Student: The target is a thioredoxin family protein from Priestia megaterium: MINITVFTQNNCRNCAPVKLYLNDITPTLENVEFKYVNLDEVLPEVKESYKAKHRLMAAPTILFFRNEHEMARTSGITAIDDFLDCLEYARNAK
The starting design is a 90-residue minibinder: SESEEDRQLIRMLEGYSIEDLEDMIDYFEALLNGNYWYPPWQGPPDFPPPSEEFREMRRERRPERREKLRRFWERVKEVYERKKKEKEER

Here is the predicted structure of the unmutated complex.
């Protein structure tokens, strides 16, 4: 099981195309669980906690977790170019 | 001919605003033109970097992934132009 968290924010020109891509491929993915978090839709203290805990520096940012451990991430304009490779890495890395 | 996957993509695109569709066109065009630097691997700081084999696989598969993005670009433009025409005709 890989847990995938997608962080977005308002006024994020790259967020819509990334969501489109992810929604299109999701039905073909096995043993993944998605969580979408718009940082502008949570309480400010929650937003700062996410940014501090995960070192979020760009939007969108996609984190790949296995057993609650971050295995990989991709972000920004290239987020979807690397998505499937990050997922494969997260599944197979030690 | 039009596949079921394409019909599903078009249905998803109908739910996006004209502004979102414009951003999508710009995004996919930038990716297809290859006019930006790819960031280095961004895993956790104390996690070992990916193997050279993984990095090579990523480089080798990138053109194929980019070609699949053309499908998105074409469908986004199709829906955008239709919505824009409909807005102008109201």
């Amino acid at each position: 099981m890989i847990n995938i968290t997608v962080f977005t924010q308002n006024n994020c020109r790259n967020c819509a195309p990334v969501k489109l891509y992810l929604n299109d491929i999701t039905p073909t993915l096995e043993n993944v669980e998605f969580k979408y978090v718009n940082l502008d839709e949570v309480l400010p203290e929650v937003k700062e906690s996410y940014k501090a805990k995960h070192r979020l520096m760009a939007a969108p940012t996609i984190l790949f977790f296995r057993n609650e451990h971050e295995m990989a991430r991709t972000s920004g304009i290239t987020a979807i170019d690397d998505f499937l490779d990050c997922l494969e890495y997260a599944r197979n890395a030690k | 001919s039009e596949s079921e996957e394409d019909r599903q993509l078009i249905r998803m695109l109908e739910g996006y605003s004209i502004e979102d569709l414009e951003d999508m066109i710009d995004y996919f065009e930038a990716l297809l033109n290859g006019n930006y630097w790819y960031p280095p691997w961004q895993g956790p700081p104390d996690f070992p970097p990916p193997s050279e084999e993984f990095r090579e696989m990523r480089r080798e598969r990138r053109p194929e992934r980019r070609e699949k993005l053309r499908r998105f670009w074409e469908r986004v433009k199709e829906v955008y132009e239709r919505k824009k025409k409909e807005k102008e005709e109201r």
How does it sit?

Tutor: All structures and binding outcomes here are computed, with nothing measured in the lab. The binder's first two helices meet the target helix carrying A16, P17 and L20, with binder Y27 reaching across to target I77 and I80. A long binder loop runs past target T78 and the strand around M71 and A72. The third helix offers arginines to target D81, D85 and E88, and lays F72 against target L20, Y21 and D24. This design is our first reference.

Student: Might the M24→S/P44→E mutant be expected to bind more poorly?

Tutor: Yes, poorer binding is expected. In the reference, binder M24 covers target A16, P17 and L20, while binder P44 touches target E70. The mutant cannot be placed reliably, so its contacts are unknown. Serine probably leaves the nonpolar patch underfilled, and glutamate may repel target E70.

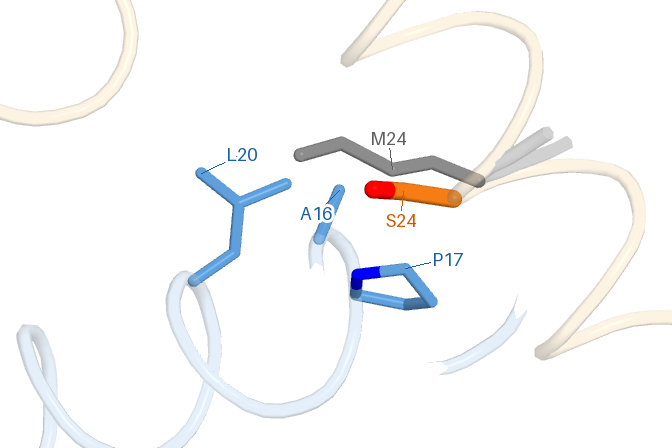
M24→S beside target A16, P17 and L20, with the old side chain gray, the new one orange and target residues blue. The close-ups each come from a single predicted structure, whose polar contacts are dashed; some don't hold up in repeat predictions, and the text doesn't count them.

Student: Would L9→F/Q42→R/F72→N outcompete the reference?

Tutor: No, it is predicted to lose by a wide margin. Binder L9 and F72 both contact target L20, and the backbone of binder Q42 hydrogen-bonds to target R73. No dependable pose emerges. Losing the ring at 72, crowding position 9 or adding positive charge near target R73 could each contribute.

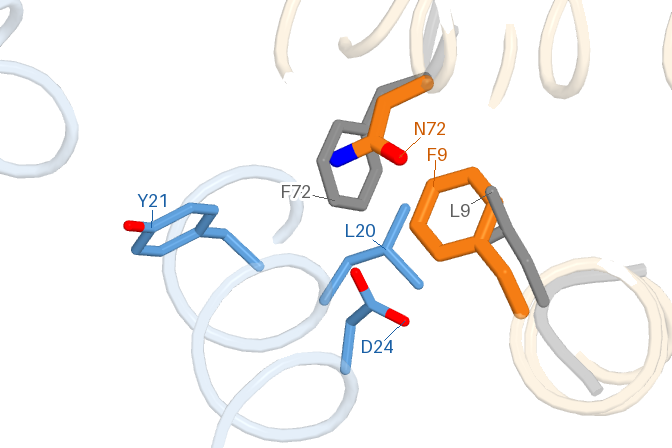
F72→N and L9→F near target L20, Y21 and D24.

Student: Describe the predicted binding consequence of Y27→D/F28→W/F54→H.

Tutor: Decline, and a steep one. Binder Y27 lies against target N14, P17, V18, I77 and I80 and hydrogen-bonds to the I77 backbone. Binder F28 meets target P17 and L20, and binder F54 meets target D85 and Y89. The new pose is uncertain. A short, charged aspartate seems ill suited to the largely nonpolar site at 27, though all three changes are suspects.

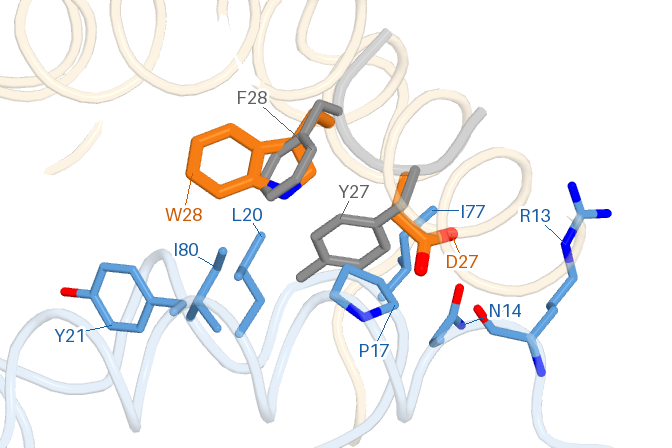
Y27→D and F28→W laid onto the reference pose, with target N14, P17, L20, I77 and I80.

Student: Y27→F/Y38→L/R71→K: good idea or bad idea for binding?

Tutor: Bad idea; predicted binding drops sharply. Phenylalanine lacks the hydroxyl that presumably bonds to the target I77 backbone. The other changes alter binder Y38, which rests on target T78, and binder R71, which forms a salt bridge with target D24. With no trustworthy pose, the hydroxyl is only one possible explanation.

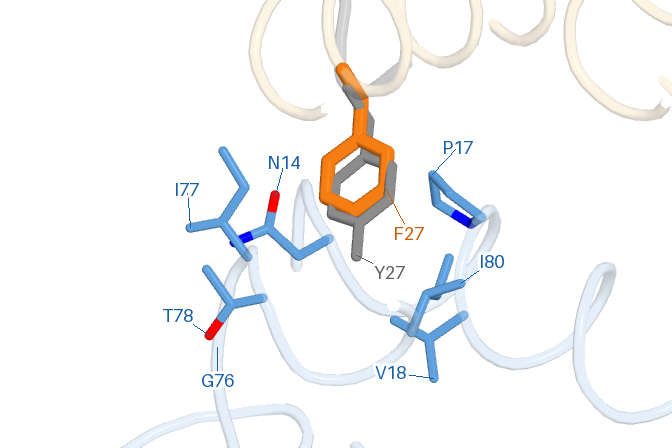
Y27→F among target N14, P17, V18, I77 and I80.

Student: Should we expect P39→G/W41→Y to bind more poorly?

Tutor: Yes, it should be weaker. Binder P39 touches target T78, and binder W41 spans target A72, C86 and Y89. The mutant's placement is unresolved. Glycine may loosen the loop and tyrosine offers a smaller ring, but their effects cannot be separated here.

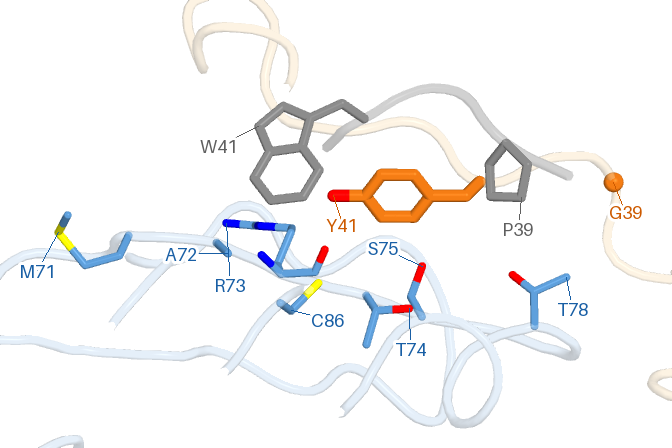
W41→Y and P39→G laid onto the reference pose, near target A72, T78 and C86.

Student: Would E60→R beat the reference to the target?

Tutor: Yes, plausibly it would, so it becomes the reference. Neither residue at binder position 60 keeps a steady target contact. Nearby, binder R65 gains contact with target D81 while binder R66 loses its salt bridge to it. The contacts do not explain the gain, though more positive charge might suit this acidic side of the target.

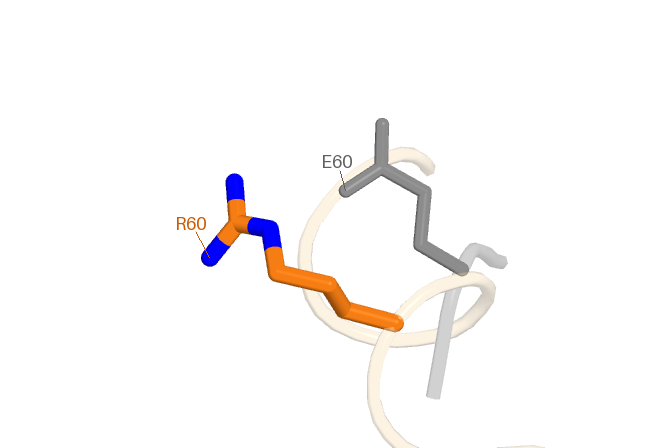
E60→R, with no target residue close enough to be drawn.

Student: What is predicted for M24→L/Y27→R/F72→M?

Tutor: Decline, a large one. Binder L24 keeps methionine's partners, and binder M72 still meets target Y21 and D24, adding L20. Binder R27 hydrogen-bonds to target N14, but loses tyrosine's hold on target V18, I77 and I80 and comes close to the like-charged target R13. That makes arginine the likeliest cause, though it is not isolated.

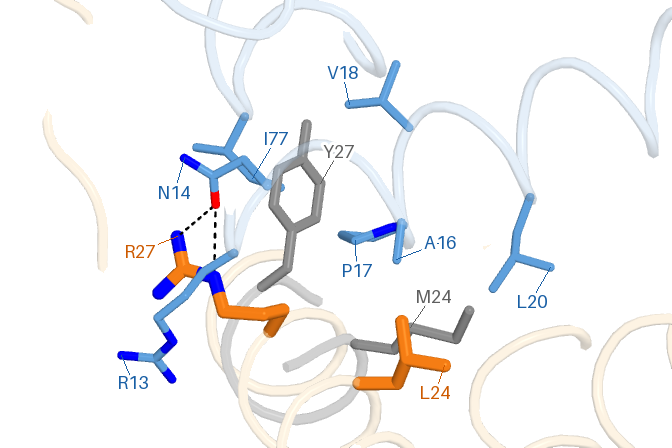
Y27→R and M24→L near target R13, N14, P17, L20 and I77.

Student: Is M24→F/K68→Q a good idea or a bad one?

Tutor: Bad idea; modelled binding falls a long way. Binder F24 still meets target A16, P17 and L20, but the pose shifts, and binder L9, D20 and D23 lose their contacts. Binder K68 lies against target Y21 and pairs with target D24, whereas glutamine only brushes target Y21 and L84. Both the bulkier ring and the missing charge may matter.

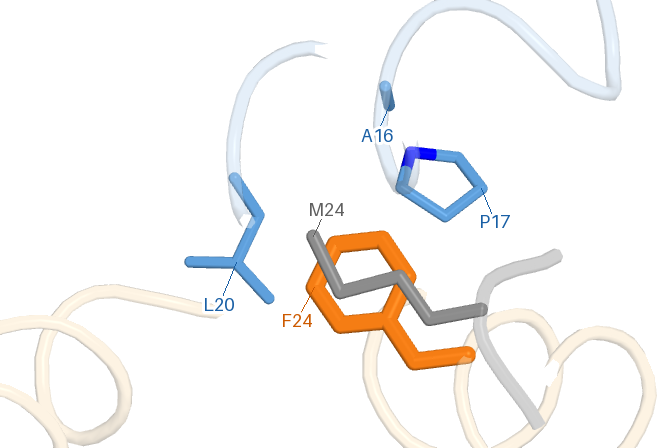
M24→F against target A16, P17 and L20.

Student: Might L9→I/A30→S/Y36→V weaken binding?

Tutor: Yes, much poorer binding is expected. Binder I9 leaves target L20 and merely grazes target D24. Binder S30, like alanine, hardly reaches target I77, and binder V36 keeps tyrosine's contacts with target I77 and T78. Binder F28 also loses target L20, so thinner coverage of that leucine is a reasonable guess.

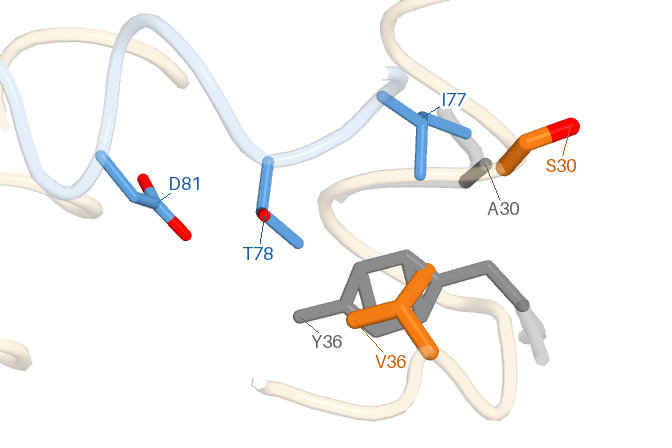
Y36→V and A30→S near target I77, T78 and D81.

Student: Would Q42→P/F47→P outcompete the reference?

Tutor: No, plausibly it would lose badly. In this reference, binder Q42 only skims target M57, while binder F47 rests against target M71 and A72. Neither proline holds a steady contact. Removing the ring and constraining the backbone probably draws the loop off the target's strand.

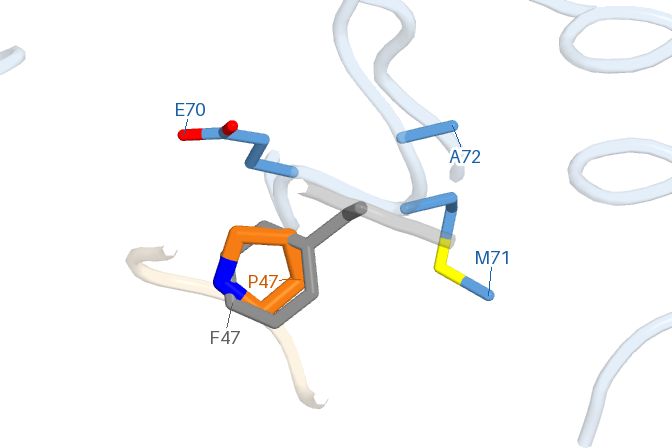
F47→P near target E70, M71 and A72, with the old binder laid onto the new pose.

Student: A verdict on the predicted effect of P48→F?

Tutor: Decline, and it is large. Binder P48 has only a glancing contact with target Y89, and phenylalanine has no steady one. So small a loss hardly explains the result; proline may be holding the loop in shape.

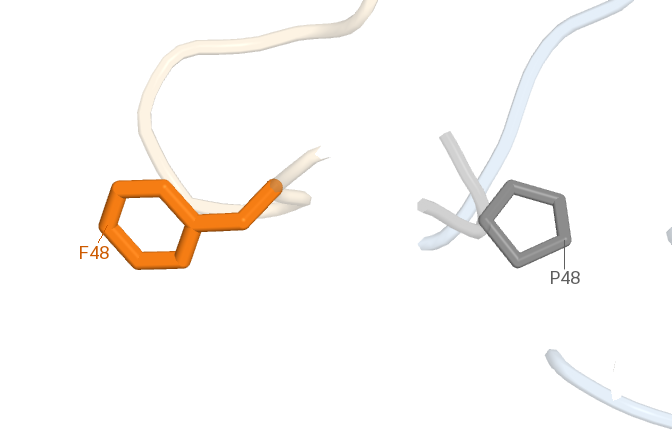
P48→F with the old binder laid onto the new pose and no target residue close enough to be drawn.

Student: What about L9→V, good idea or bad?

Tutor: Bad idea; predicted affinity drops steeply. Binder L9 reaches target L20, and with valine no reliable pose is found. This single change shows that the position is sensitive. Valine is shorter and, like isoleucine, branches close to the backbone, which may suit both the helix and the contact less well.

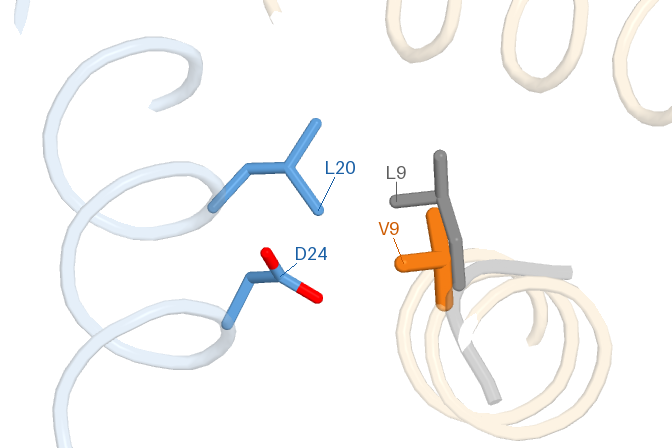
L9→V near target L20 and D24.

Student: Might D23→V be expected to bind more poorly?

Tutor: Yes, far more poorly in the prediction. Binder D23 lies against target R13, and the valine mutant has no settled placement. An acidic residue probably complements that arginine, although no salt bridge is seen, and valine is also a modest helix former.

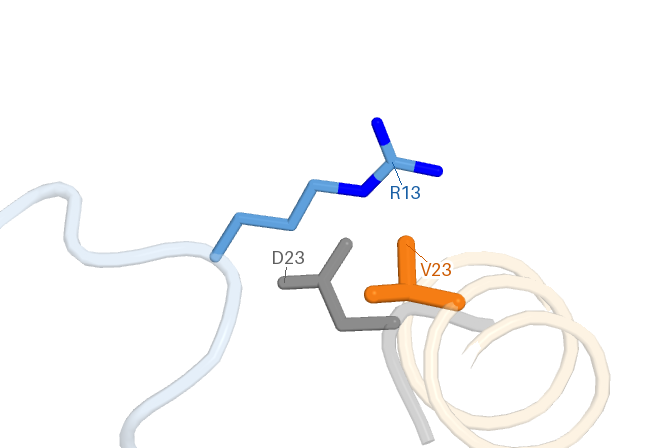
D23→V beside target R13.

Student: Would M12→L/M24→S/F47→Y win against the reference?

Tutor: No, plausibly it would lose. Binder Y47 adds contact with target E70 and a hydrogen bond to the target M71 backbone. However, binder S24 keeps only target P17, and binder positions 9, 12 and 28 all lose target L20. Both mutants with serine at 24 fare worse, which fits a need for nonpolar bulk there without proving it.

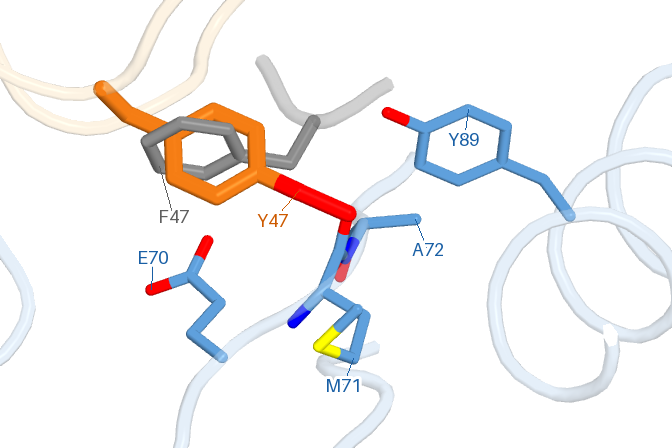
F47→Y near target E70, M71, A72 and Y89, with the old binder laid onto the new pose.

Student: Sum up the predicted effect of Y16→F/R65→L.

Tutor: Improvement, so this is the new reference. Binder Y16 only brushes target A16, K19, L20 and N23, whereas phenylalanine settles against A16. Binder L65 gives up arginine's hydrogen bond to the target D81 backbone and salt bridge with target D85, and lies against target I80 and D81. Better nonpolar contact may be responsible, but neither change earns the credit alone.

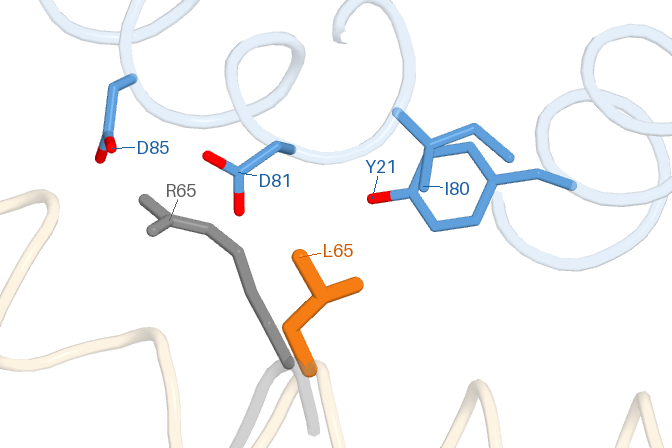
R65→L among target Y21, I80, D81 and D85.

Student: M12→L/F72→Y/V76→A: good idea or bad idea?

Tutor: Good idea; predicted affinity rises, and it becomes the reference. Binder L12 adds target L20 to methionine's contacts with target N23 and D24. Binder Y72 keeps the ring against target L20, Y21 and D24 and gains a hydrogen bond to D24. Binder A76 drops valine's faint contact with target L20. The new bond is an appealing explanation, though the three changes come together.

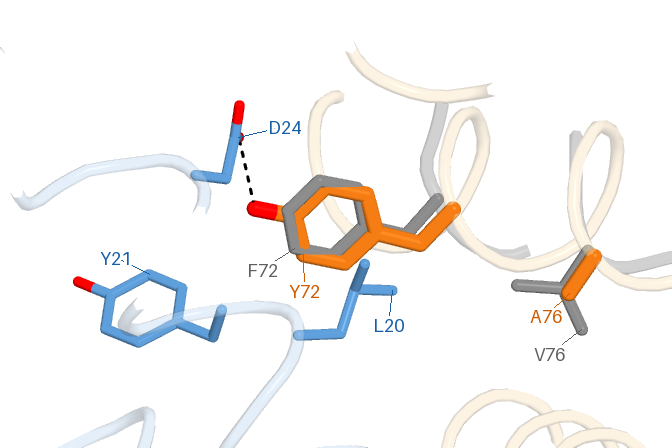
F72→Y and V76→A near target L20, Y21 and D24.

Student: Might W41→Y/L65→R be expected to bind more poorly?

Tutor: No; binding should be similar, and the reference stays. Binder Y41 loses tryptophan's contacts with target A72 and C86, while binder R65 adds a salt bridge to target D81. The effects may cancel, or both may be small. Either way, tryptophan at 41 and leucine at 65 do not look essential.

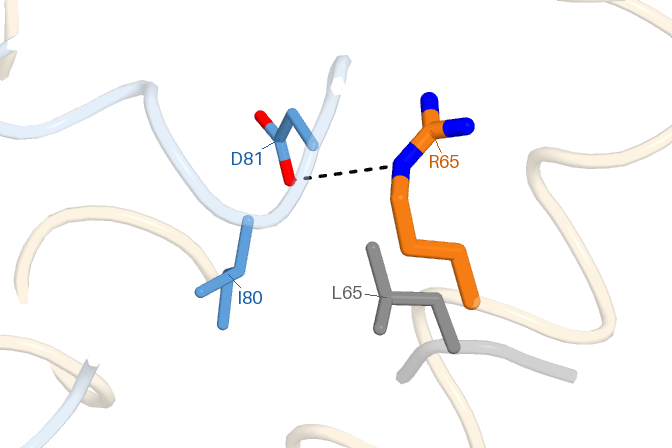
L65→R beside target I80 and D81.

Student: Which design is best overall?

Tutor: The one carrying M12→L/Y16→F/E60→R/R65→L/F72→Y/V76→A. It is predicted to bind far better than the start, with a confidently modelled interface.
Its sequence is: SESEEDRQLIRLLEGFSIEDLEDMIDYFEALLNGNYWYPPWQGPPDFPPPSEEFREMRRRRRPELREKLRRYWERAKEVYERKKKEKEER

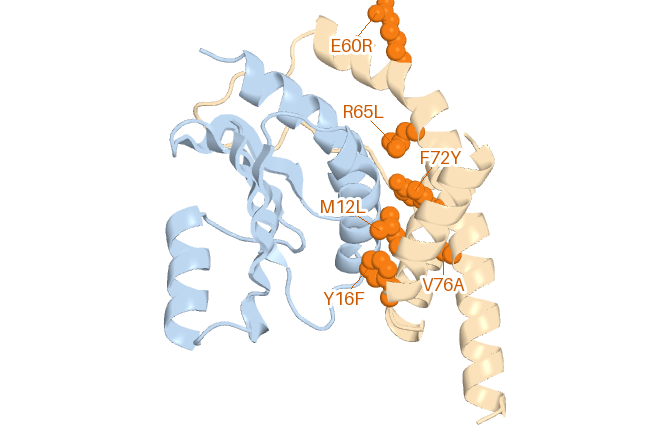
The final complex, with the target pale blue, the binder pale orange and side chains that differ from the start as orange spheres.

Student: So what does this target want from a binder?

Tutor: The predictions favor a nonpolar cover over target A16, P17 and L20, supplied by binder L9, L12, L13, F16, M24 and F28. They favor tyrosine at binder 27, reaching target I77 and I80, and aspartate at binder 23 beside target R13. Binder Y72 and K68 suit target Y21 and D24, and binder R58 and R61 complement the acidic patch of target D82, D85 and E88. In the loop, they favor an aromatic ring at 47 against target M71, and proline at 48.

The clearest things to avoid, each shown by a single change, are valine at binder 9 or 23 and phenylalanine at 48. From combined changes, the predictions also argue against replacing Y27, putting serine or phenylalanine at 24, and introducing prolines at 42 and 47.